The target is a DUF982 domain-containing protein from the Rhizobium/Agrobacterium group, possibly just one domain of it: MTELWEYPVEIEGAAGGLKCIRNSREAVASLTIDFPKGGSEAGKARKICLRAVSGVVAGDSAAAAYRVAARSAGILRE

The binder is a nanobody, numbered sequentially along its chain, and starts as: EVQLVESGGGLVQAGDSLRLSCTASGRTFSNALMAWFRQAPGKEREFVSVIIVGDGYTDYADSVRGRFSISADSAKNTVYLQMNSLKPEDTAVYYCAVVDLLGDGPSVGGEDGWHWGQGTQVTVSS

Backbone model:
């Protein structure tokens, strides 16, 4: 069971339009799908989010790392 | 060190099915992210499907959703991609990739943490 992030993250999805990422599982998939150029921040966020899925890291830490990656990729929406 | 070996590719006709396998060696995966990507001639590598091993979460590219199914057998360190209703547009080299929680550095040759297999060719004739 995946816990919802207190503050979901909104991004511009790869298919266009707004996409809302609500938990670490969705984030792991999004870091693969919505980040075609990749990058070190996406790689870092992927590992942190995967650790959160495994219960090793808090969901808030995963959400923060995801937001940093999305901002770095230029897809973060307010 | 992790090595990935893909198998199961081949030449088939439109409408046929294939099952790809990706077997990891060098360590046992638990709570790993494993994915299939593909690259058609003259195109960039694209996402196909992903699974979080141990957890069971899966996702798919829209172009394959409903036709492809990803699964894992963690006892065999193997991930499968069942490809049904194949189309000529599915022709590509299919790559298996993994992000392992036990790995600490960026993967060799990758800046985003993926370890890549060598690829297996899938060709779908019309």
């Amino acid at each position: 069971m995946t816990e919802l992030w207190e503050y979901p993250v909104e991004i511009e999805g790869a298919a266009g339009g707004l996409k809302c990422i609500r938990n670490s599982r969705e984030a792991v998939a999004s870091l693969t799908i919505d980040f075609p150029k990749g990058g070190s921040e996406a790689g870092k966020a992927r590992k942190i989010c995967l650790r959160a899925v495994s219960g090793v890291v808090a969901g808030d830490s995963a959400a923060a790392a995801y937001r940093v990656a999305a901002r770095s990729a230029g897809i973060l929406r307010e | 060190e992790v090595q990935l070996v893909e198998s199961g590719g081949g030449l088939v006709q439109a409408g046929d099915s294939l099952r790809l396998s990706c077997t990891a060696s060098g360590r046992t995966f638990s709570n790993a992210l494993m994915a299939w990507f593909r690259q058609a001639p003259g195109k960039e590598r694209e996402f196909v499907s992903v699974i979080i091993v141990g957890d069971g979460y899966t996702d798919y590219a829209d172009s394959v959703r409903g036709r492809f199914s990803i699964s894992a057998d963690s006892a065999k360190n193997t991930v499968y991609l069942q490809m049904n209703s194949l189309k000529p547009e599915d022709t590509a080299v299919y790559y298996c990739a993994v992000v392992d929680l036990l790995g600490d550095g960026p993967s060799v040759g990758g800046e985003d943490g993926w370890h890549w297999g060598q690829g297996t060719q899938v060709t779908v004739s019309s």

The site is mostly helical. It offers hydrophobic side chains (Val28, Ile33, Leu50, Val53), positive ones (Arg25, Arg46, Lys47, Arg51) and a loop from Lys37 to Gly39. The binder meets it with its three CDR loops and with framework residues Phe37 and Phe47.

All structures and binding outcomes here are computed, and none is confirmed by measurement. Each variant is compared with the reference, the best design so far.

What happens to binding when the binder carries Ile52 to Thr and Gly103 to Asp? Ile52, in CDR2, rests against the target's Val28, Leu50 and Val53. Gly103, in CDR3, has no lasting contact.

Result: Binding probably deteriorates sharply, and no reliable pose emerges. A smaller, polar threonine may cover the hydrophobic patch poorly, though the new aspartate could also be responsible.

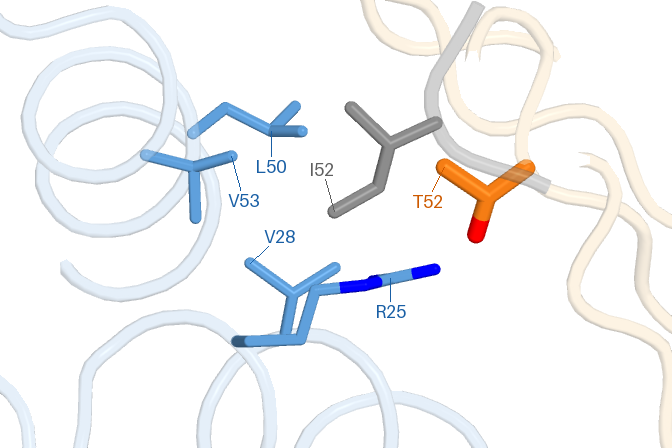
Ile52 to Thr beside the target's Arg25, Val28, Leu50 and Val53, with the old side chain gray, the new one orange and target residues blue. Each close-up shows one of several predicted models, with close polar atoms joined by dashes; the text counts only contacts that most of the models share.

True or false: Ala32 to Asp with Leu101 to Phe would boost the binder's affinity. Ala32, in CDR1, only grazes the target's Leu50. Leu101, in CDR3, lies against Leu50 and Arg51, with a backbone hydrogen bond to the latter.

Result: False; predicted affinity stays about level, and the reference stands. Asp32 still grazes Leu50, while Phe101 keeps only the packing on Arg51. The binder's Val99 gains contact with Arg46 and its Asp100 a backbone hydrogen bond to Lys47, perhaps offsetting the losses.

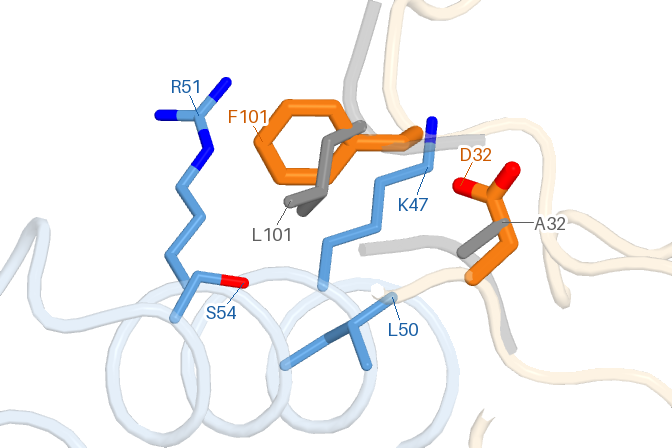
Leu101 to Phe and Ala32 to Asp near the target's Lys47, Leu50, Arg51 and Ser54.

Would you expect Leu33 to Ile and Tyr57 to Leu to destabilise the complex? Leu33, in CDR1, touches the target's Val28, Arg46 and Leu50. Tyr57, in CDR2, lies against Arg25.

Result: Yes, the complex is likely destabilised, and its arrangement becomes uncertain. An aromatic ring can lie along an arginine and attract its charge, which leucine cannot, but isoleucine's different shape may also contribute.

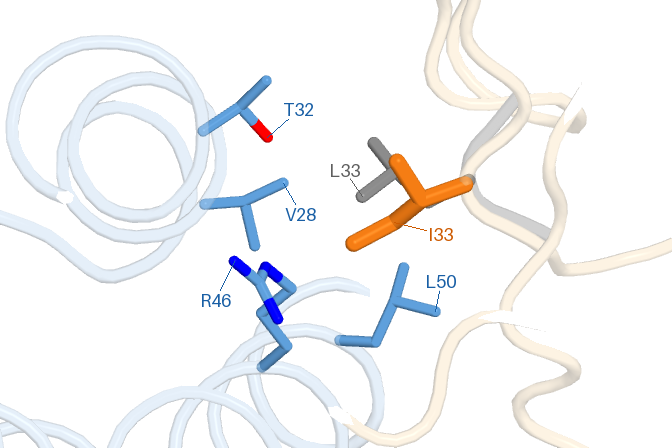
Leu33 to Ile among the target's Val28, Thr32, Arg46 and Leu50.

May I ask whether Asn31 to His with Val99 to Leu is bad news for binding? Asn31, in CDR1, brushes the target's Leu50 and Ser54, and Val99, in CDR3, contacts Lys47.

Result: Yes, the prediction is bad news, with no dependable placement of the binder. Both replacements are larger, so crowding at either position is plausible.

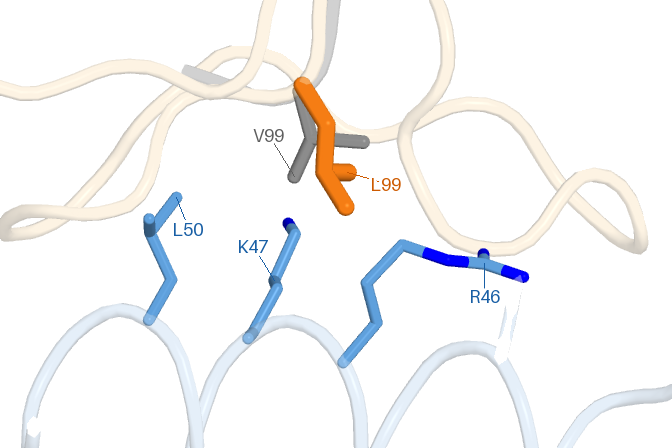
Val99 to Leu, laid onto the reference pose, near the target's Arg46, Lys47 and Leu50.

Do Val99 to Trp and Glu111 to Asn leave binding unchanged? Val99 sits against the target's Lys47, while Glu111, also in CDR3, skims Gly39 and Ser40.

Result: No, predicted binding goes down, and the model settles on no clear pose. Tryptophan may be too bulky here, and the variant also gives up a negative charge near a positive surface.

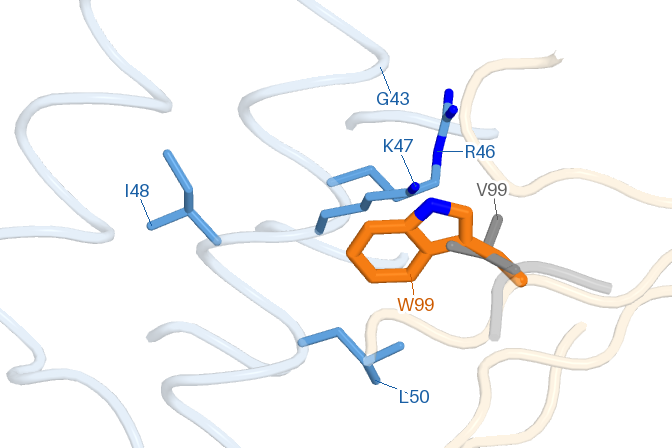
Val99 to Trp, laid onto the reference pose, near the target's Gly43, Arg46, Lys47, Ile48 and Leu50.

How does binding respond to Asp59 to Gln and Leu101 to Glu? Asp59, in CDR2, hardly reaches the target's Ala29 and Ile33. Leu101 has its packing on Leu50 and Arg51 and its backbone bond to Arg51.

Result: Binding probably improves, and this variant becomes the reference. Gln59 settles against Ala29 and Ile33, where a longer, neutral side chain plausibly fits better. Glu101 loses the backbone bond but keeps the packing, and its charge may suit Arg51, although no salt bridge appears. The binder's Val99 also picks up Arg46. Neither change can be credited alone.

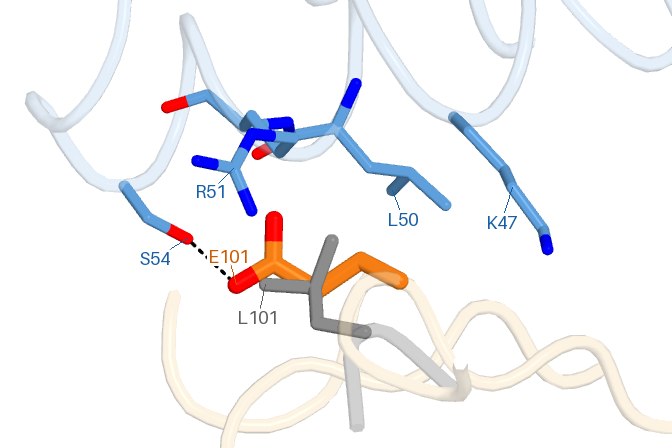
Leu101 to Glu beside the target's Lys47, Leu50, Arg51 and Ser54.

True or false: Tyr57 to Leu with Asp112 to Glu would raise affinity. Tyr57 leans on the target's Arg25. Asp112, in CDR3, touches Gly38 and forms a backbone hydrogen bond with Arg46.

Result: False; predicted affinity drops steeply. Leu57 only brushes Arg25 and Ala29, and Glu112 trades both old contacts for Ser40. The binder's hold on both arginines loosens, which may explain the size of the drop.

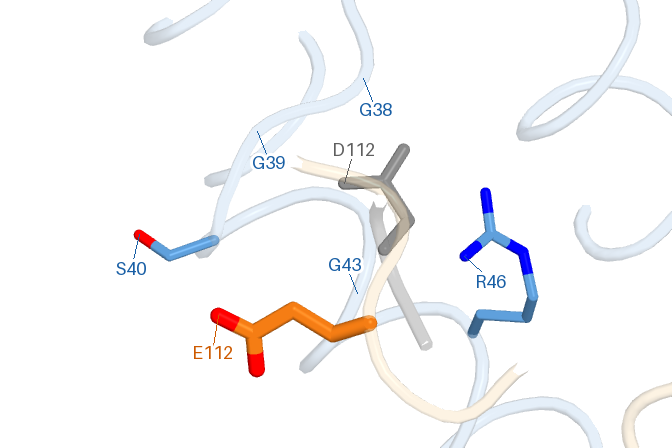
Asp112 to Glu near the target's Gly38, Gly39, Ser40, Gly43 and Arg46.

Would Leu33 to Val and Gly103 to Ala destabilise the complex? Leu33 meets the target's Val28, Arg46 and Leu50, and in this reference Gly103 makes a backbone hydrogen bond to Lys47.

Result: No, the complex is likely stabilised, and both changes are carried forward. Val33 keeps Val28 and Leu50 but releases Arg46, and Ala103 keeps the backbone bond. The binder's Val50 gains contact with Thr32, while its Gln59 leaves Ala29. The shorter valine may let the surfaces settle together, or alanine may steady CDR3.

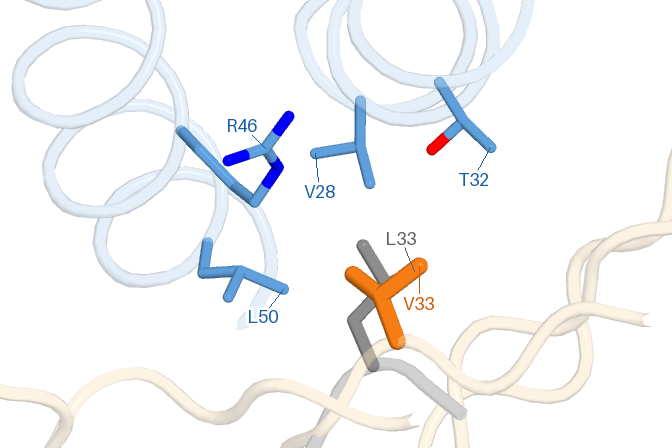
Leu33 to Val among the target's Val28, Thr32, Arg46 and Leu50.

Is Asp55 to Glu with Tyr57 to Trp bad news, if you don't mind my asking? Asp55, in CDR2, forms a salt bridge with the target's Arg25 and nestles against it and Val53. Tyr57 now covers Arg25 and Glu26.

Result: Yes, very bad news for predicted binding. Glu55 retains the salt bridge and Val53, and Trp57 shifts from Glu26 to Ala29 while keeping Arg25. However, the binder's Asn31 loses a hydrogen bond to the Leu50 backbone, and its Val50 loses Ala29 and Thr32. The larger side chains may prop the interface apart despite their familiar chemistry.

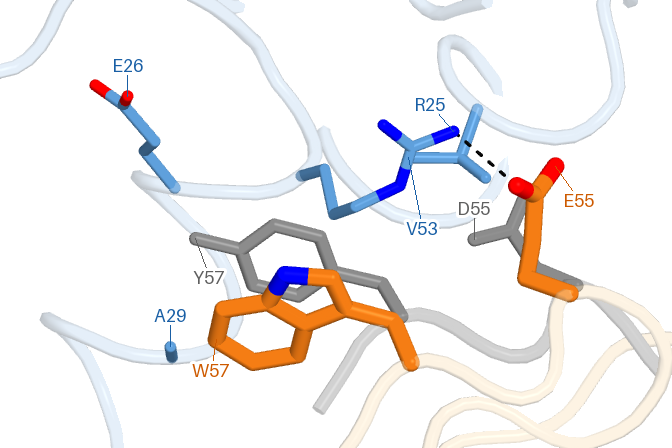
Asp55 to Glu and Tyr57 to Trp with the target's Arg25, Glu26, Ala29 and Val53.

Does binding stay the same with Tyr57 to Ser and Val99 to Arg? Tyr57 lies over the target's Arg25 and Glu26, and Val99 now rests on Arg46.

Result: No, predicted binding falls a long way, without a trustworthy pose. Serine offers little of the ring's surface, and arginine would put both bulk and positive charge beside Arg46. Either could be costly.

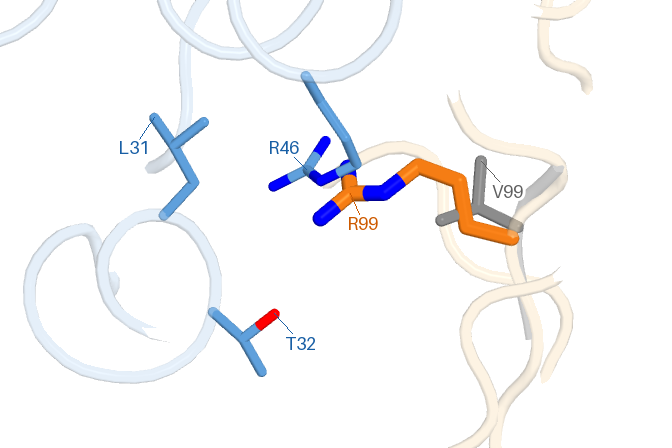
Val99 to Arg, laid onto the reference pose, near the target's Leu31, Thr32 and Arg46.

What happens when the binder carries Val33 to Lys and Asp55 to Tyr? Val33 touches the target's Val28 and Leu50. Asp55 pairs with Arg25 and contacts Val53.

Result: Binding probably deteriorates severely, and the binder cannot be placed with confidence. Lysine would bring a charge into a hydrophobic patch, and tyrosine cannot form the salt bridge, so both are suspects.

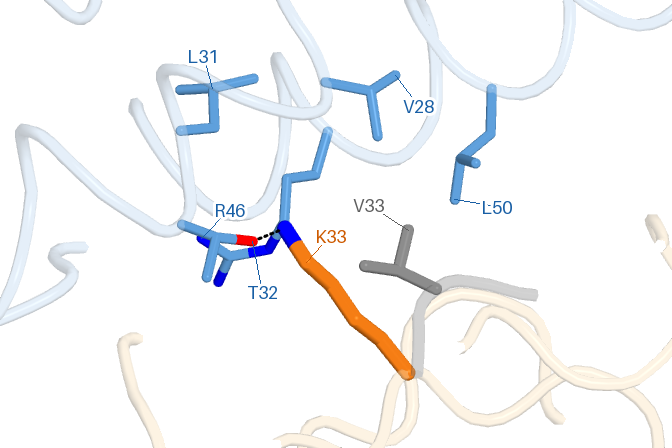
Val33 to Lys among the target's Val28, Leu31, Thr32, Arg46 and Leu50.

True or false: Asn31 to Leu with Asp55 to Gly would strengthen binding. Asn31 lies against the target's Leu50 and hydrogen-bonds to its backbone. Asp55 holds Arg25 by its salt bridge and touches Val53.

Result: False; computed affinity is much lower. Leu31 keeps the packing without the hydrogen bond, and Gly55 scarcely reaches Arg25 or Val53. The binder's Ile52 loses Val53, though its Tyr57 gains Ala29. The missing polar links probably outweigh that gain.

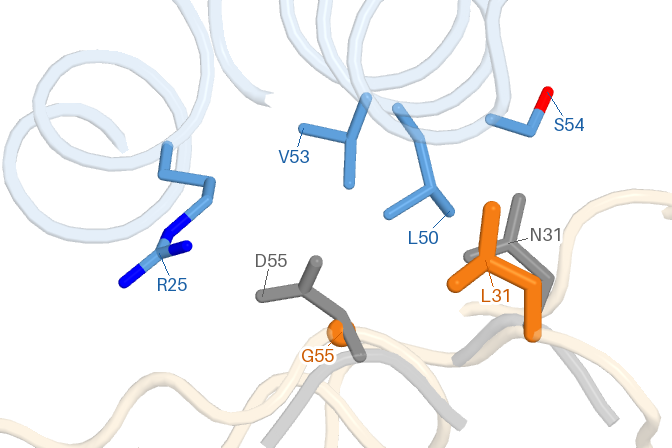
Asp55 to Gly and Asn31 to Leu near the target's Arg25, Leu50, Val53 and Ser54.

Would you expect Ile52 to Phe and Trp114 to Phe to destabilise the complex? Ile52 now fits against the target's Arg25, Val28 and Val53. Trp114, in CDR3, lies on Thr32 and Arg46.

Result: Yes, the complex is likely far less stable. Phe114 keeps the same partners, but Phe52 loses Val53. The binder's Asn31 moves its hydrogen bond from Leu50 to Ser54, its Val50 leaves Ala29, and its Asp55 stops packing against Arg25. This suggests that a ring at 52 displaces its neighbours, though the smaller ring at 114 may cost something too.

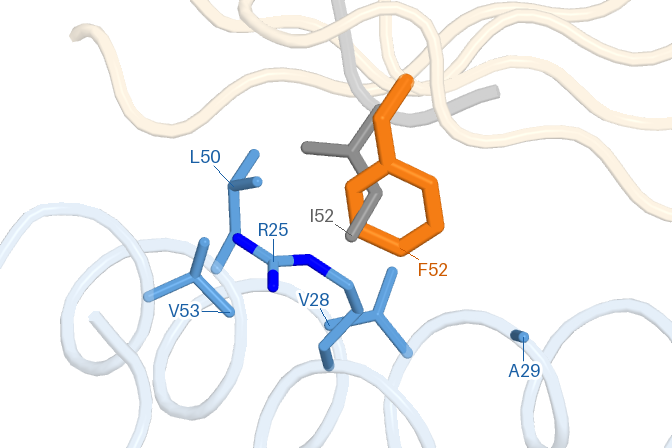
Ile52 to Phe among the target's Arg25, Val28, Ala29, Leu50 and Val53.

Might I ask whether Tyr57 to Ile with Pro106 to Val spells trouble? Tyr57 spans the target's Arg25 and Glu26, and Pro106, in CDR3, touches Ser40.

Result: Yes, serious trouble is predicted, and no convincing pose is found. Isoleucine lacks the flat face that seems to suit Arg25, and removing proline may also loosen CDR3.

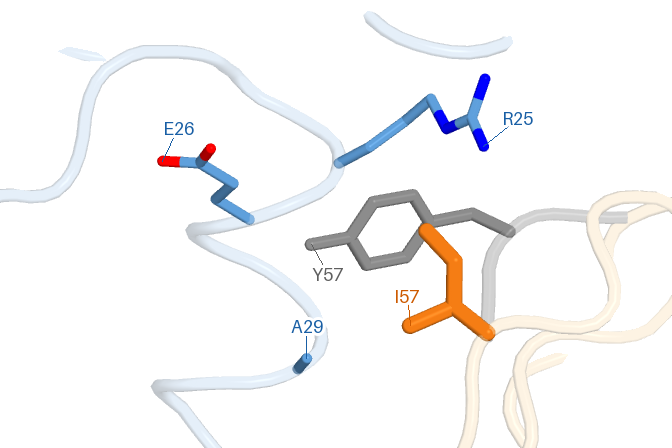
Tyr57 to Ile beside the target's Arg25, Glu26 and Ala29.

Do Ser107 to Thr and Asp112 to Thr leave binding unchanged? Ser107, in CDR3, lightly touches the target's Gly39 and Ser40. In this reference, Asp112 forms a salt bridge with Arg46.

Result: No, predicted binding goes up, and this variant is the new reference. Neither threonine keeps a steady contact. Instead the binder's Glu111 takes over the salt bridge with Arg46 and packs against Gly43. The loop seems to rearrange so that a better placed acid serves the arginine, though which change drives this is unclear.

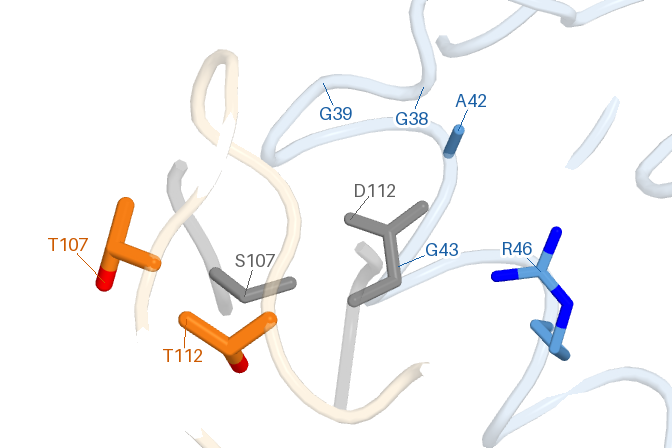
Asp112 to Thr and Ser107 to Thr near the target's Gly38, Gly39, Ala42, Gly43 and Arg46.

What becomes of binding with Ile52 to Tyr and Glu111 to Leu? Ile52 contacts the target's Arg25, Val28 and Val53. Glu111 lies along Gly38 and Gly43 and pairs with Arg46.

Result: Binding probably deteriorates greatly, leaving the pose unresolved. Leucine cannot pair with Arg46, and tyrosine may fit position 52 as poorly as phenylalanine seems to.

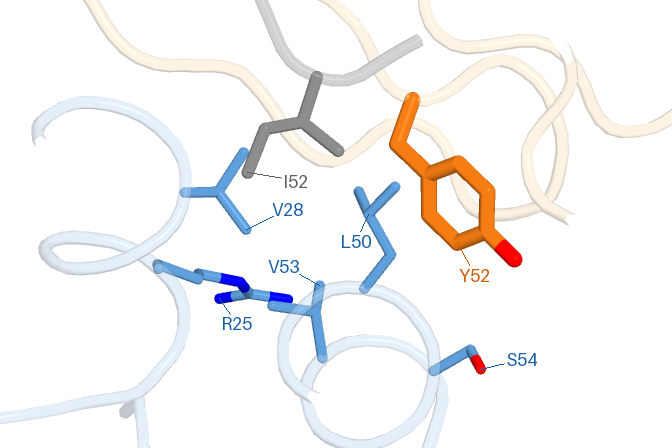
Ile52 to Tyr among the target's Arg25, Val28, Leu50, Val53 and Ser54.

True or false: Tyr57 to Ser with Gly110 to Ser would boost affinity. Tyr57 rests on the target's Arg25 and Glu26, while Gly110, in CDR3, just grazes Gly39 and Ser40.

Result: False; expected affinity plunges, and no firm pose emerges. Serine at 57 fares badly with a different partner change, which points to the lost ring. Replacing glycine could also strain the loop beside the binder's Glu111.

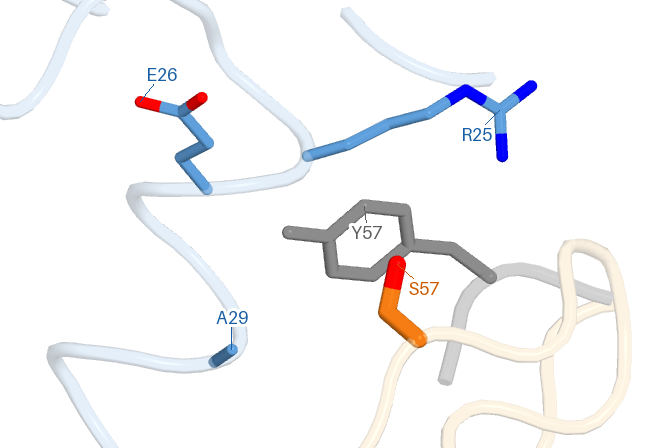
Tyr57 to Ser beside the target's Arg25, Glu26 and Ala29.

Would Gly54 to Pro and Tyr57 to Ile unsettle the complex? Gly54, in CDR2, has no regular contact, whereas Tyr57 meets the target's Arg25 and Glu26.

Result: Yes, the complex is likely strongly destabilised. Pro54 also stays clear of the target, and Ile57 keeps only Arg25. The binder's Asn31 stops packing on Leu50, and its Val50 loses Ala29 and Thr32. A loop bent by proline or the missing ring could each shift the binder this way.

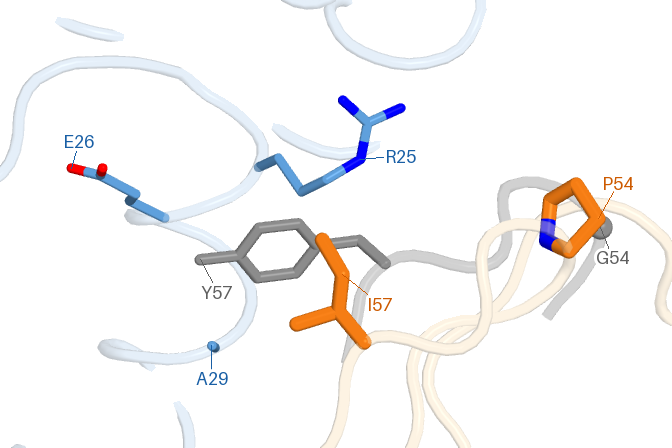
Tyr57 to Ile and Gly54 to Pro near the target's Arg25, Glu26 and Ala29.

I would like to ask whether Tyr57 to Asp with Ala103 to Ser is bad news. Tyr57 lies across the target's Arg25 and Glu26, and Ala103 now only brushes Lys47.

Result: Yes, the predicted loss is large, with no credible pose. Aspartate might attract Arg25, but it gives up the ring and may repel Glu26. The serine's share is unknown.

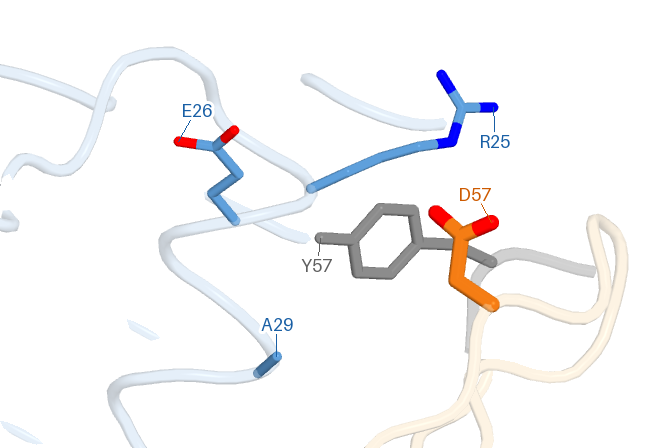
Tyr57 to Asp beside the target's Arg25, Glu26 and Ala29.

The best design overall carries Leu33 to Val, Asp59 to Gln, Leu101 to Glu, Gly103 to Ala, Ser107 to Thr and Asp112 to Thr. It is predicted to bind far better than the start, through a confidently modelled interface: EVQLVESGGGLVQAGDSLRLSCTASGRTFSNAVMAWFRQAPGKEREFVSVIIVGDGYTQYADSVRGRFSISADSAKNTVYLQMNSLKPEDTAVYYCAVVDELADGPTVGGETGWHWGQGTQVTVSS

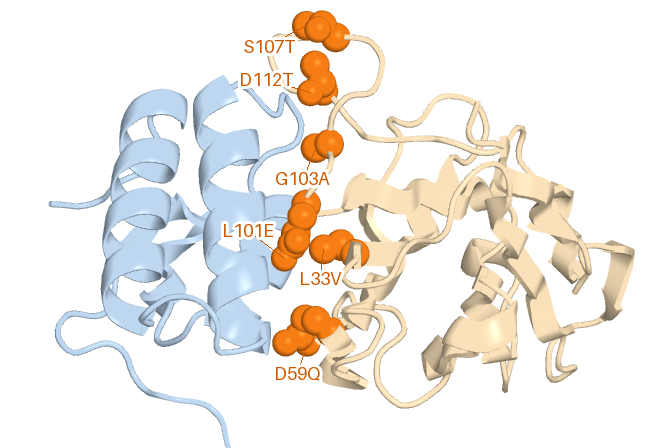
The final complex, with the target pale blue, the binder pale orange and side chains that differ from the start as orange spheres.

Changes always come in pairs here, so preferences at single positions are inferences. The predictions favor an acid for each of the target's Arg25 and Arg46, supplied by the binder's Asp55 and Glu111. They also favor a tyrosine at 57 lying over Arg25 and Glu26, since every variant replacing it fares worse.

Between the arginines, the predictions favor compact hydrophobic side chains: the binder's Val33 on Leu50, Val50 on Ala29 and Thr32, Ile52 on Val28 and Val53, and Val99 on Arg46. Its Phe37, Phe47 and Trp114 gather around the target's Thr32, and its Asn31 hydrogen-bonds to the Leu50 backbone. Positions 59, 101, 103, 107 and 112 are not among the final design's main contacts, so any benefit there may be indirect.

The predictions argue against extra bulk at 52 or 99, a polar residue at 52, lysine at 33, and leaving either arginine without its acid. Even similar side chains deserve caution at 55 and 57, where shape appears to matter as much as chemistry.